Variants of a minibinder against holo-[acyl-carrier-protein] synthase

The target was holo-[acyl-carrier-protein] synthase from Bacillaceae.

Target sequence: MIKGIGVDIIELKRIEKIIQRKPRFLNRILSDAEMTLYNQLPSSKRKIEFLAGRFAAKEAYSKAEGTGIGVHHSFQSIEILRGASGQPLIYREGKLKENVHLSISHSEAYAIAQVVIEHSLQ

Starting binder sequence: STILRDLETIERKLPTVSESFTLRILHIITRIRRIMRRRRGGDRRVREFAEDLIDIAKLMLRIPV

Modelled complex:
């Protein structure tokens, strides 16, 4: 049974503008583990896509959860890391959210993320 | 003052979005206003935090950054 759904879309240029003006903004969005992944990316284009995707995913998760960022959670408290098969997984406070499903896509101009939260019934 | 001008822009946008989205943004605004009231001149880290919260709110509201 589906508990919640969230979708978010963000323009890559808007993320790029903020980072060009104040690179420290990364620290408001990314956790330390995510920052390590970000820093290993080979180009600024890939870095902006990564950051935009993470922002969209964390927004989509917050919408699906219904609690909202700024009320109960920071962006950094939501971590998105890769599982063994390369799939994106959401961690909250170090714990894997197995009932949470995330997809991230991007085009040349946008990043989009969708989150579905299921009830943990079984 | 730039922070206060940005807050006015954000607040003007609130009536055009959903109630649940409004609550998320209002929480951010409240934090910024609390920071601004308690800030003593020269505390760069506190000012930078408020500015970052403003940029987050602008991204959420689709306002130019």
């Amino acid at each position: 049974m589906i508990k919640g759904i969230g979708v978010d879309i963000i323009e890559l240029k808007r993320i790029e503008k903020i980072i060009q003006r104040k690179p420290r903004f990364l620290n408001r969005i990314l956790s330390d583990a995510e920052m390590t992944l970000y820093n290993q990316l080979p180009s600024s284009k890939r870095k902006i896509e990564f950051l935009a995707g993470r922002f969209a995913a964390k927004e989509a998760y917050s919408k699906a959860e219904g609690t909202g960022i700024g009320v109960h959670h920071s962006f950094q408290s939501i971590e998105i890391l890769r599982g063994a098969s390369g799939q994106p997984l959401i961690y909250r406070e170090g714990k894997l959210k197995e009932n949470v499903h995330l997809s991230i896509s991007h085009s040349e101009a946008y990043a989009i993320a969708q989150v579905v939260i299921e009830h943990s019934l079984q | 003052s730039t922070i206060l001008r940005d807050l006015e822009t954000i607040e003007r946008k609130l009536p055009t979005v959903s109630e649940s989205f409004t609550l998320r943004i209002l929480h951010i605004i409240t934090r910024i206003r609390r920071i601004m009231r308690r800030r003593r001149g020269g505390d760069r880290r506190v000012r930078e935090f408020a500015e970052d919260l403003i940029d987050i709110a602008k991204l959420m509201l689709r306002i130019p950054v």

Nothing was measured at the bench; all structures and effects on binding were computed predictions.

The first design changed R to K at position 62, in the binder's C-terminal loop, where the arginine made a salt bridge with target D8 and a hydrogen bond to the backbone of target I9. The prediction was that engagement would be preserved, so the start remained the running best. Lysine kept both interactions, and a backbone hydrogen bond to target R14 shifted from binder L59 to K62, perhaps an even trade.

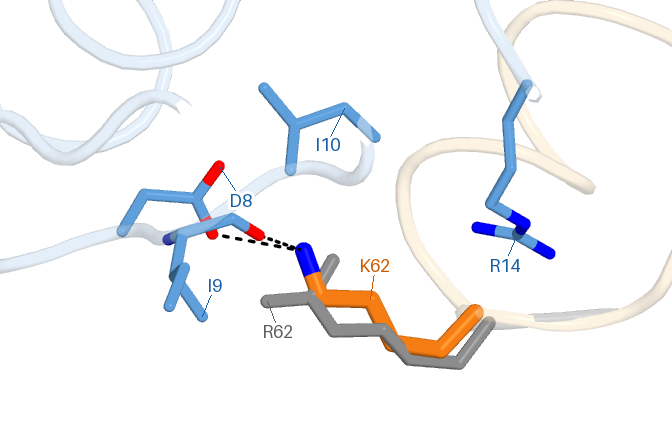
R to K at position 62, with the old side chain gray, the new one orange, and target D8, I9, I10 and R14 blue. Throughout, dashed lines are the polar contacts of just the one model drawn; the text goes by what most predictions agree on, which may be fewer bonds.

Next came F to T at position 21, in the binder's second helix, where phenylalanine had no consistent target contact. This strengthened predicted binding and was carried forward. Threonine only grazed target K63, while binder R62 now lay against target I9. A small polar residue may suit this peripheral site, though the contacts explained little.

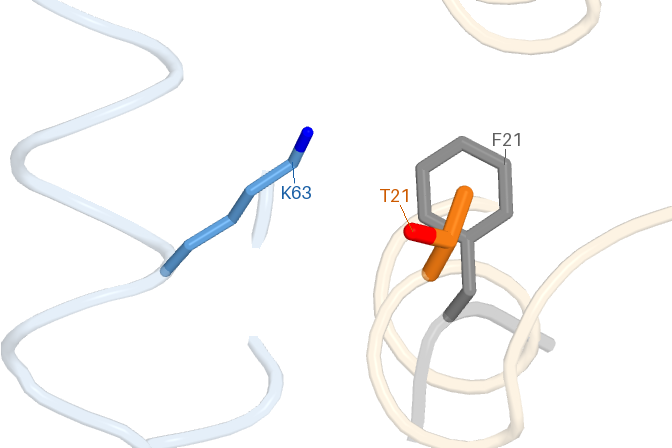
F to T at position 21, beside target K63.

On that background, R to K at position 62 was tried again, replacing an arginine that engaged target D8 and I9. The computed outcome was a gain in binding, and this became the running best. Lysine kept the polar contacts and added a backbone hydrogen bond to target R14, while binder E51 and K58 lost backbone bonds to the target. Why this exchange now helped was unclear.

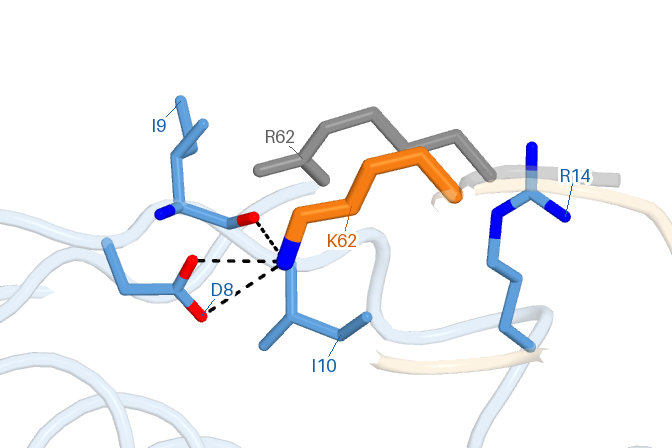
R to K at position 62, with target D8, I9, I10 and R14.

S to R at position 20 replaced a serine that brushed target G66 and T67. Engagement was predicted to be severely impaired, and serine stayed. The binder could no longer be placed reliably, perhaps because its helix ran too close to the target backbone to admit a long, charged side chain.

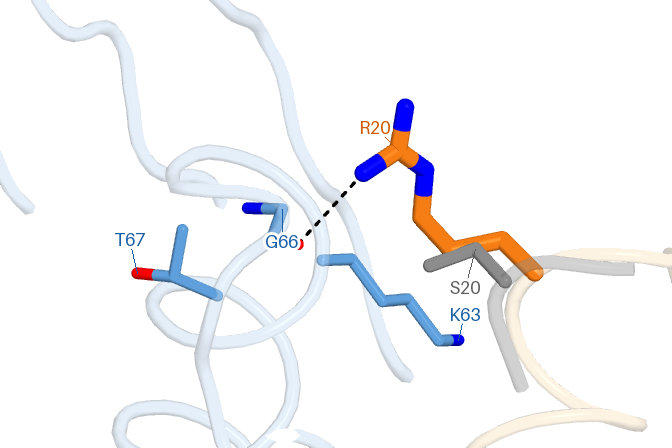
S to R at position 20, near target K63, G66 and T67.

R to P at position 24 removed an arginine that paired with target E59 and rested on target S62. It weakened modelled binding and was dropped. Proline touched target G68 instead. Losing the salt bridge probably mattered, and proline, lacking a backbone NH, may also have strained the second helix.

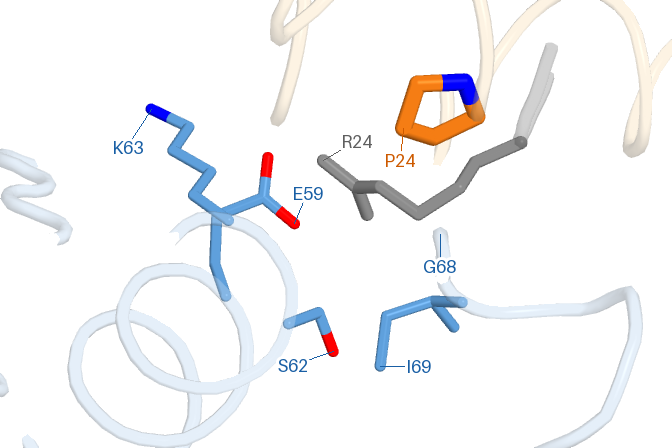
R to P at position 24, with target E59, S62 and G68.

In the binder's third helix, I to R at position 56 replaced a side chain nestled against target F25, I29 and F75. The outcome was a large predicted loss of binding, so isoleucine was retained. No dependable bound arrangement emerged, plausibly because burying a charge among those hydrophobic residues was too costly.

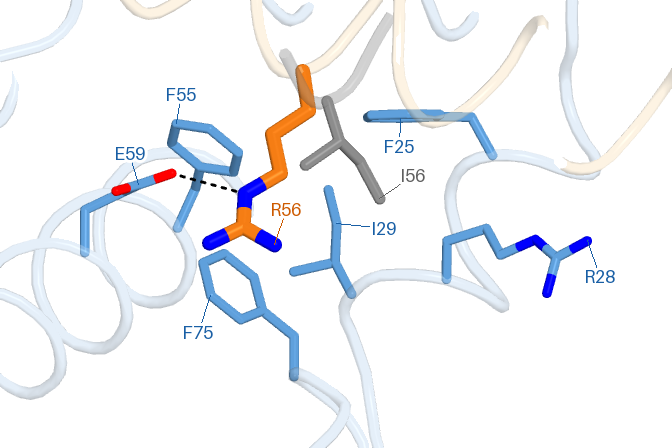
I to R at position 56, facing target F25, I29 and F75.

The following design changed I to L at position 56, against the same three residues. Engagement was expected to hold about level, and the running best kept isoleucine. Leucine reached target F25 and F75 but not I29, while binder M60 picked up target F75. The patch apparently accepted another aliphatic shape of equal size.

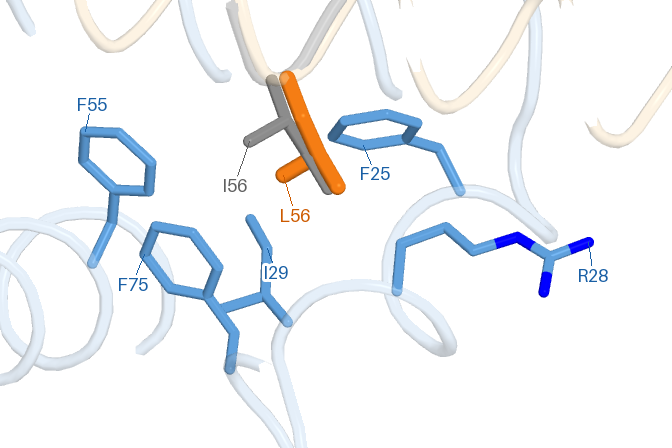
I to L at position 56, among target F25, I29 and F75.

One design combined H to Y at position 27, F to E at position 49 and K to R at position 62. Histidine had skimmed target H72, phenylalanine had leaned on target R28, and lysine had bonded to target D8, I9 and R14. Together the changes strengthened predicted binding, and all three entered the running best.

Binder Y27 settled against target V71 and H72, and binder E49 stayed on target R28, whereas the arginine kept only the bond to target I9. Binder E48 also gained a salt bridge with target R24, and binder S20 a contact with target T67. The larger ring and an acid beside a basic surface were both plausible contributors, but their effects could not be separated.

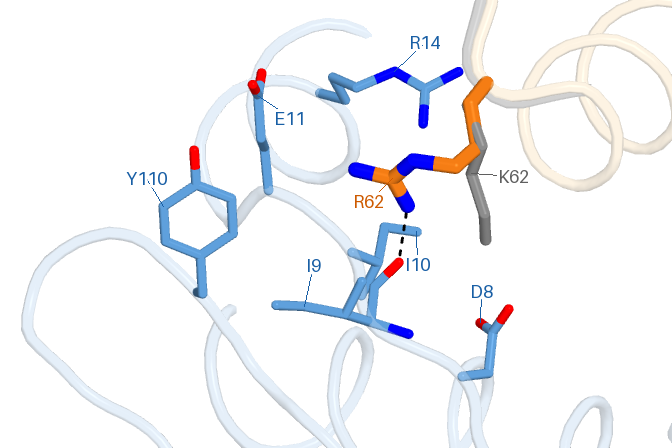
K to R at position 62, with target D8, I9 and R14.

Y to F at position 27 removed the hydroxyl from the ring lying on target V71 and H72. The computed outcome was no real change in binding, and tyrosine stayed. Phenylalanine touched the same pair, suggesting that the ring supplied what mattered here.

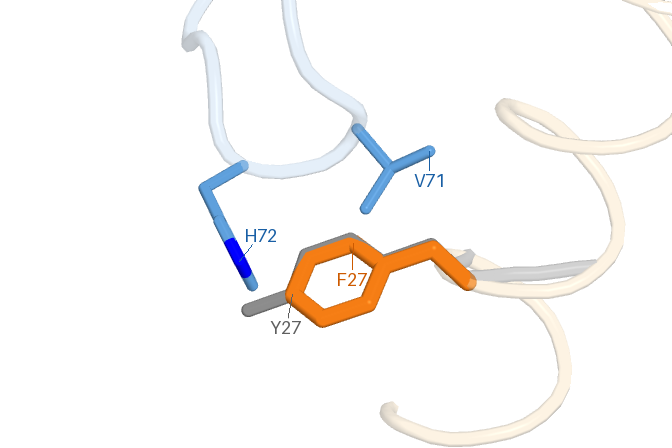
Y to F at position 27, against target V71 and H72.

D to E at position 55 lengthened an acid that sat against target I18 and F25 and formed salt bridges with target R21 and K22. Engagement was predicted to suffer, so aspartate was kept. Glutamate held only target R21 and F25, and although binder E51 now paired with target K22, binder D52 lost its bridge to target R24. The extra methylene seemed to disturb a closely fitted charge network.

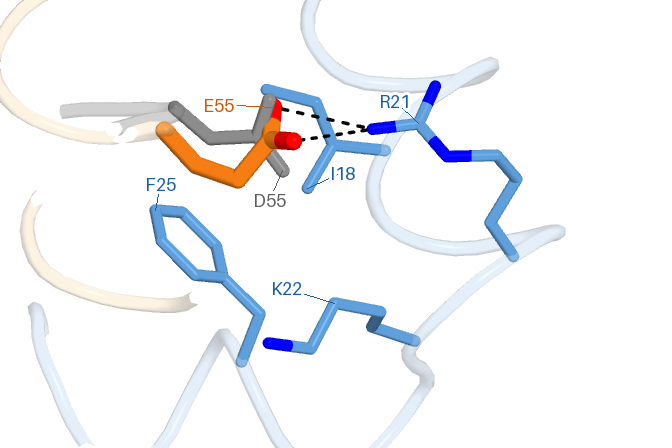
D to E at position 55, with target I18, R21, K22 and F25.

M to K at position 60 replaced a methionine resting on target E59. This weakened modelled binding and was set aside. Lysine formed a salt bridge with target D8 but came close to target K63, and binder S20 and R24 lost packing contacts. Repulsion and a less snug second helix may have outweighed the new ion pair.

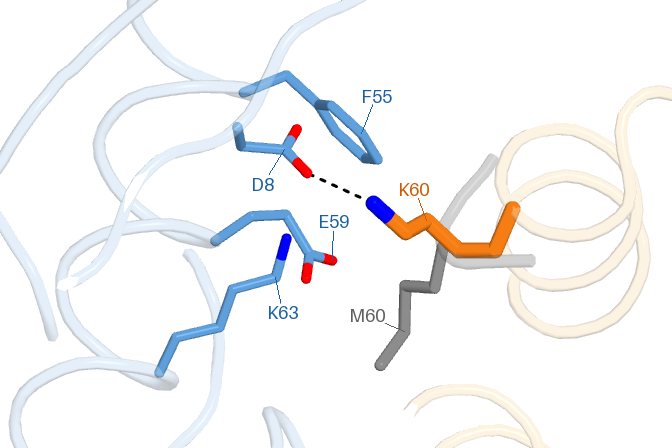
M to K at position 60, near target D8, E59 and K63.

T to D at position 21 replaced the threonine in glancing contact with target K63. The outcome was a predicted loss of binding, and threonine remained. Aspartate made no salt bridge with that lysine. Instead, binder R24 sat near its like charge, and binder S20 lost contact with target G66 and T67, hinting at an unfavorable shift of the helix.

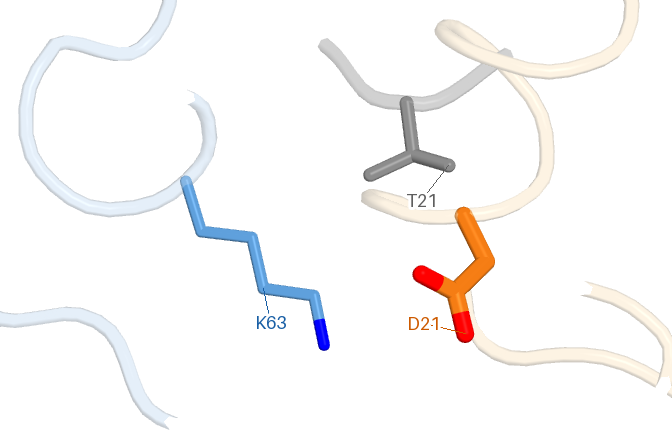
T to D at position 21, beside target K63.

R to K at position 62 then returned, in a running best whose arginine bonded only to the backbone of target I9. Engagement was predicted to improve, and lysine was carried forward. It kept that bond and restored the salt bridge with target D8 and the backbone bond to target R14, although binder K58 lost its own. Recovering the ion pair probably helped, which suggested that the earlier triple change had gained despite its arginine.

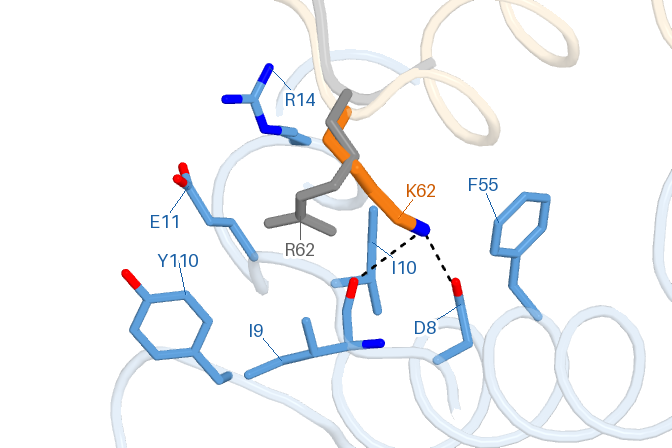
R to K at position 62, among target D8, I9, I10 and R14.

I to Y at position 56 again replaced the isoleucine on target F25, I29 and F75. It sharply weakened predicted binding and was not kept. The complex had no trustworthy geometry, so I could only infer that tyrosine was too bulky, or its hydroxyl too polar, for the patch.

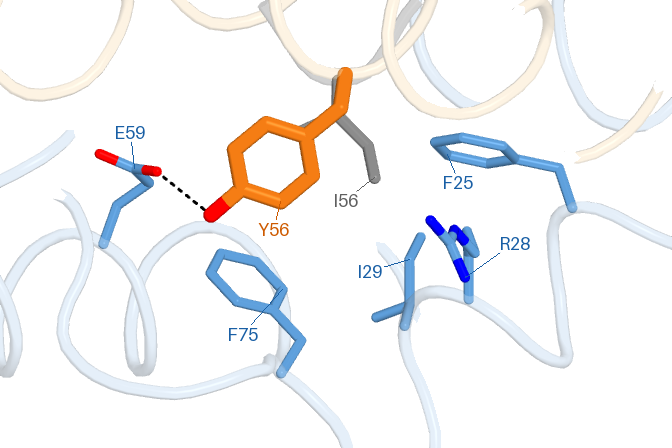
I to Y at position 56, facing target F25, I29 and F75.

D to A at position 52 removed a carboxylate that bridged target K22 and R28, from a residue also lying against target F25. The computed outcome was a large loss of binding, and aspartate stayed. The binder's placement became uncertain, as might be expected if those salt bridges had anchored the third helix.

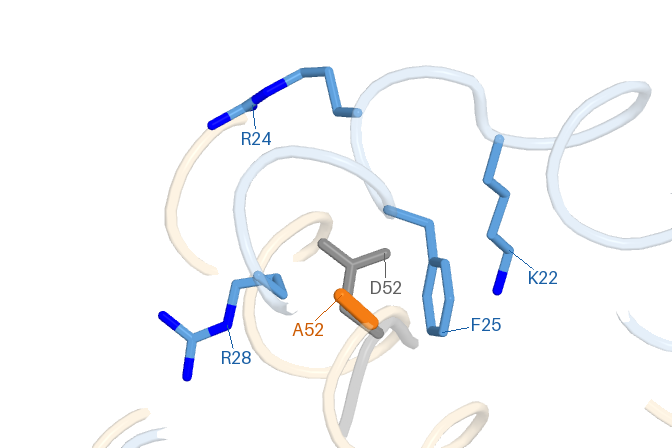
D to A at position 52, with target K22, R24, F25 and R28.

Another design combined I to W at position 56, L to I at position 59 and I to L at position 63. Binder I56 had covered target F25, I29 and F75, binder L59 had sat among target I10, R14, I15, I18, F25 and F55, and binder I63 had bonded through its backbone to target R14. Engagement was predicted to be greatly impaired, and none of the changes was kept.

Tryptophan reached additional residues and hydrogen-bonded to target E59, the new isoleucine missed target I18, and the backbone bond at position 63 survived. Binder K62 lost its salt bridge and binder S20 its packing. The indole may have wedged the binder out of position, though no single change could be blamed.

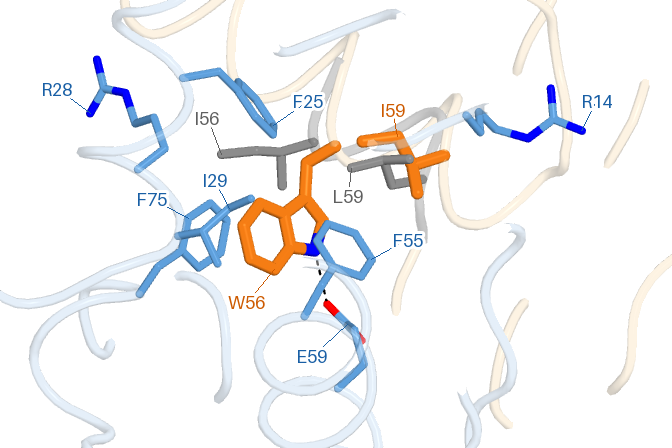
I to W at position 56 and L to I at position 59, with target R14, F25, I29, F55, E59 and F75.

L to V at position 23, K to H at position 62 and P to K at position 64 also came together. Leucine and proline had only brushed target V71 and R14, respectively, while lysine had bonded to target D8, I9 and R14. The combination weakened modelled binding and was discarded. Valine remained marginal, histidine lost the lysine's bonds, and binder K64 approached the like charge of target K17. Either loop change might have accounted for the loss.

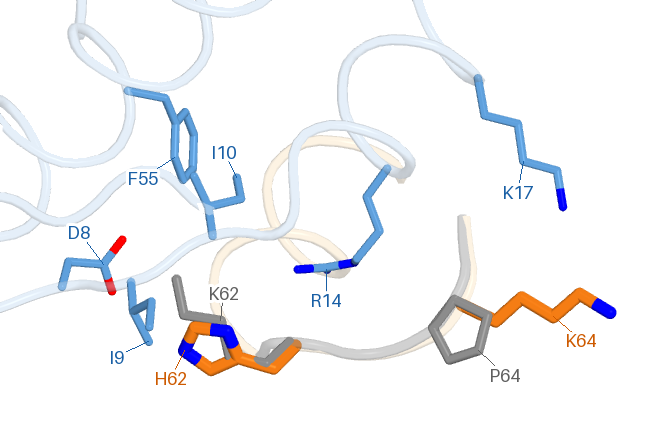
K to H at position 62 and P to K at position 64, near target D8, I9, R14 and K17.

D to F at position 52 replaced the aspartate paired with target K22 and R28. The outcome was a large predicted loss of binding, leaving the running best as it was. The ring lay against target F25, R28 and I29, but both salt bridges were gone and binder D55 left target I18. Binder E49 paired with target R28, apparently without compensating. As with alanine, the missing charge was the likely cause.

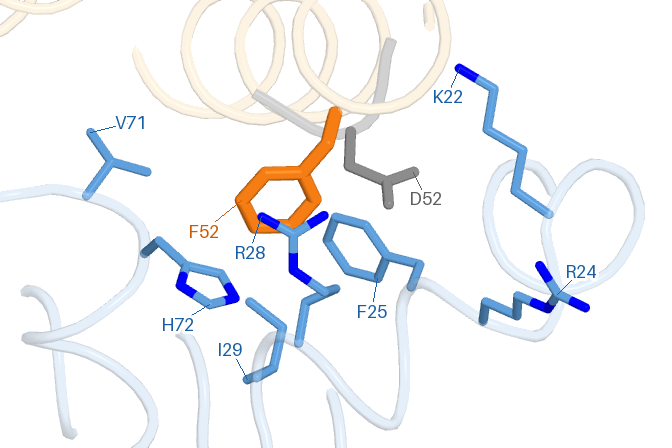
D to F at position 52, with target K22, F25, R28 and I29.

The best design overall carried F to T at position 21, H to Y at position 27, F to E at position 49 and R to K at position 62. It ranked far above the start in predicted binding, with a confidently modelled interface.

Final binder sequence: STILRDLETIERKLPTVSESTTLRILYIITRIRRIMRRRRGGDRRVREEAEDLIDIAKLMLKIPV

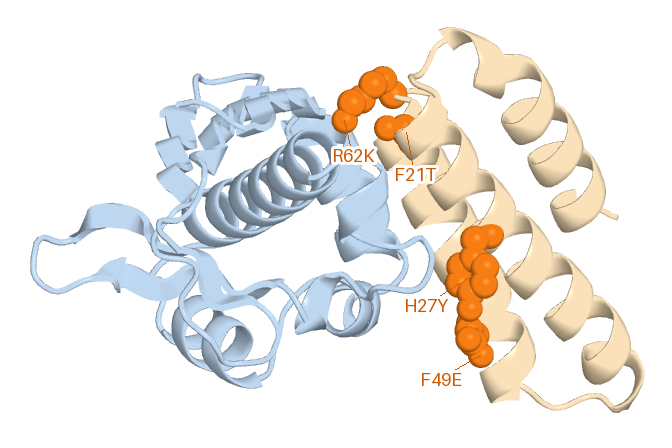
The final complex, with the target pale blue, the binder pale orange and side chains that differ from the start as orange spheres.

Taken together, the predictions favored a third helix with aliphatic residues beside short acids. Binder position 56 suited isoleucine or leucine against target F25 and F75, while binder L59, never changed alone, filled the neighboring hydrophobic surface. Aspartates at binder positions 52 and 55 matched target R21, K22 and R28, with binder E48 and E49 extending that acidic face. In the loop, lysine at position 62 matched or bettered arginine in direct comparisons, linking target D8, I9 and R14.

On the binder's second helix, the predictions favored a small residue at 20, threonine over phenylalanine or aspartate at 21, and arginine at 24 opposite target E59, with tyrosine or phenylalanine serving equally at 27. They argued against charge or aromatic bulk at 56, removing the acid at 52, lengthening it at 55, proline at 24, and lysine at 60 beside target K63.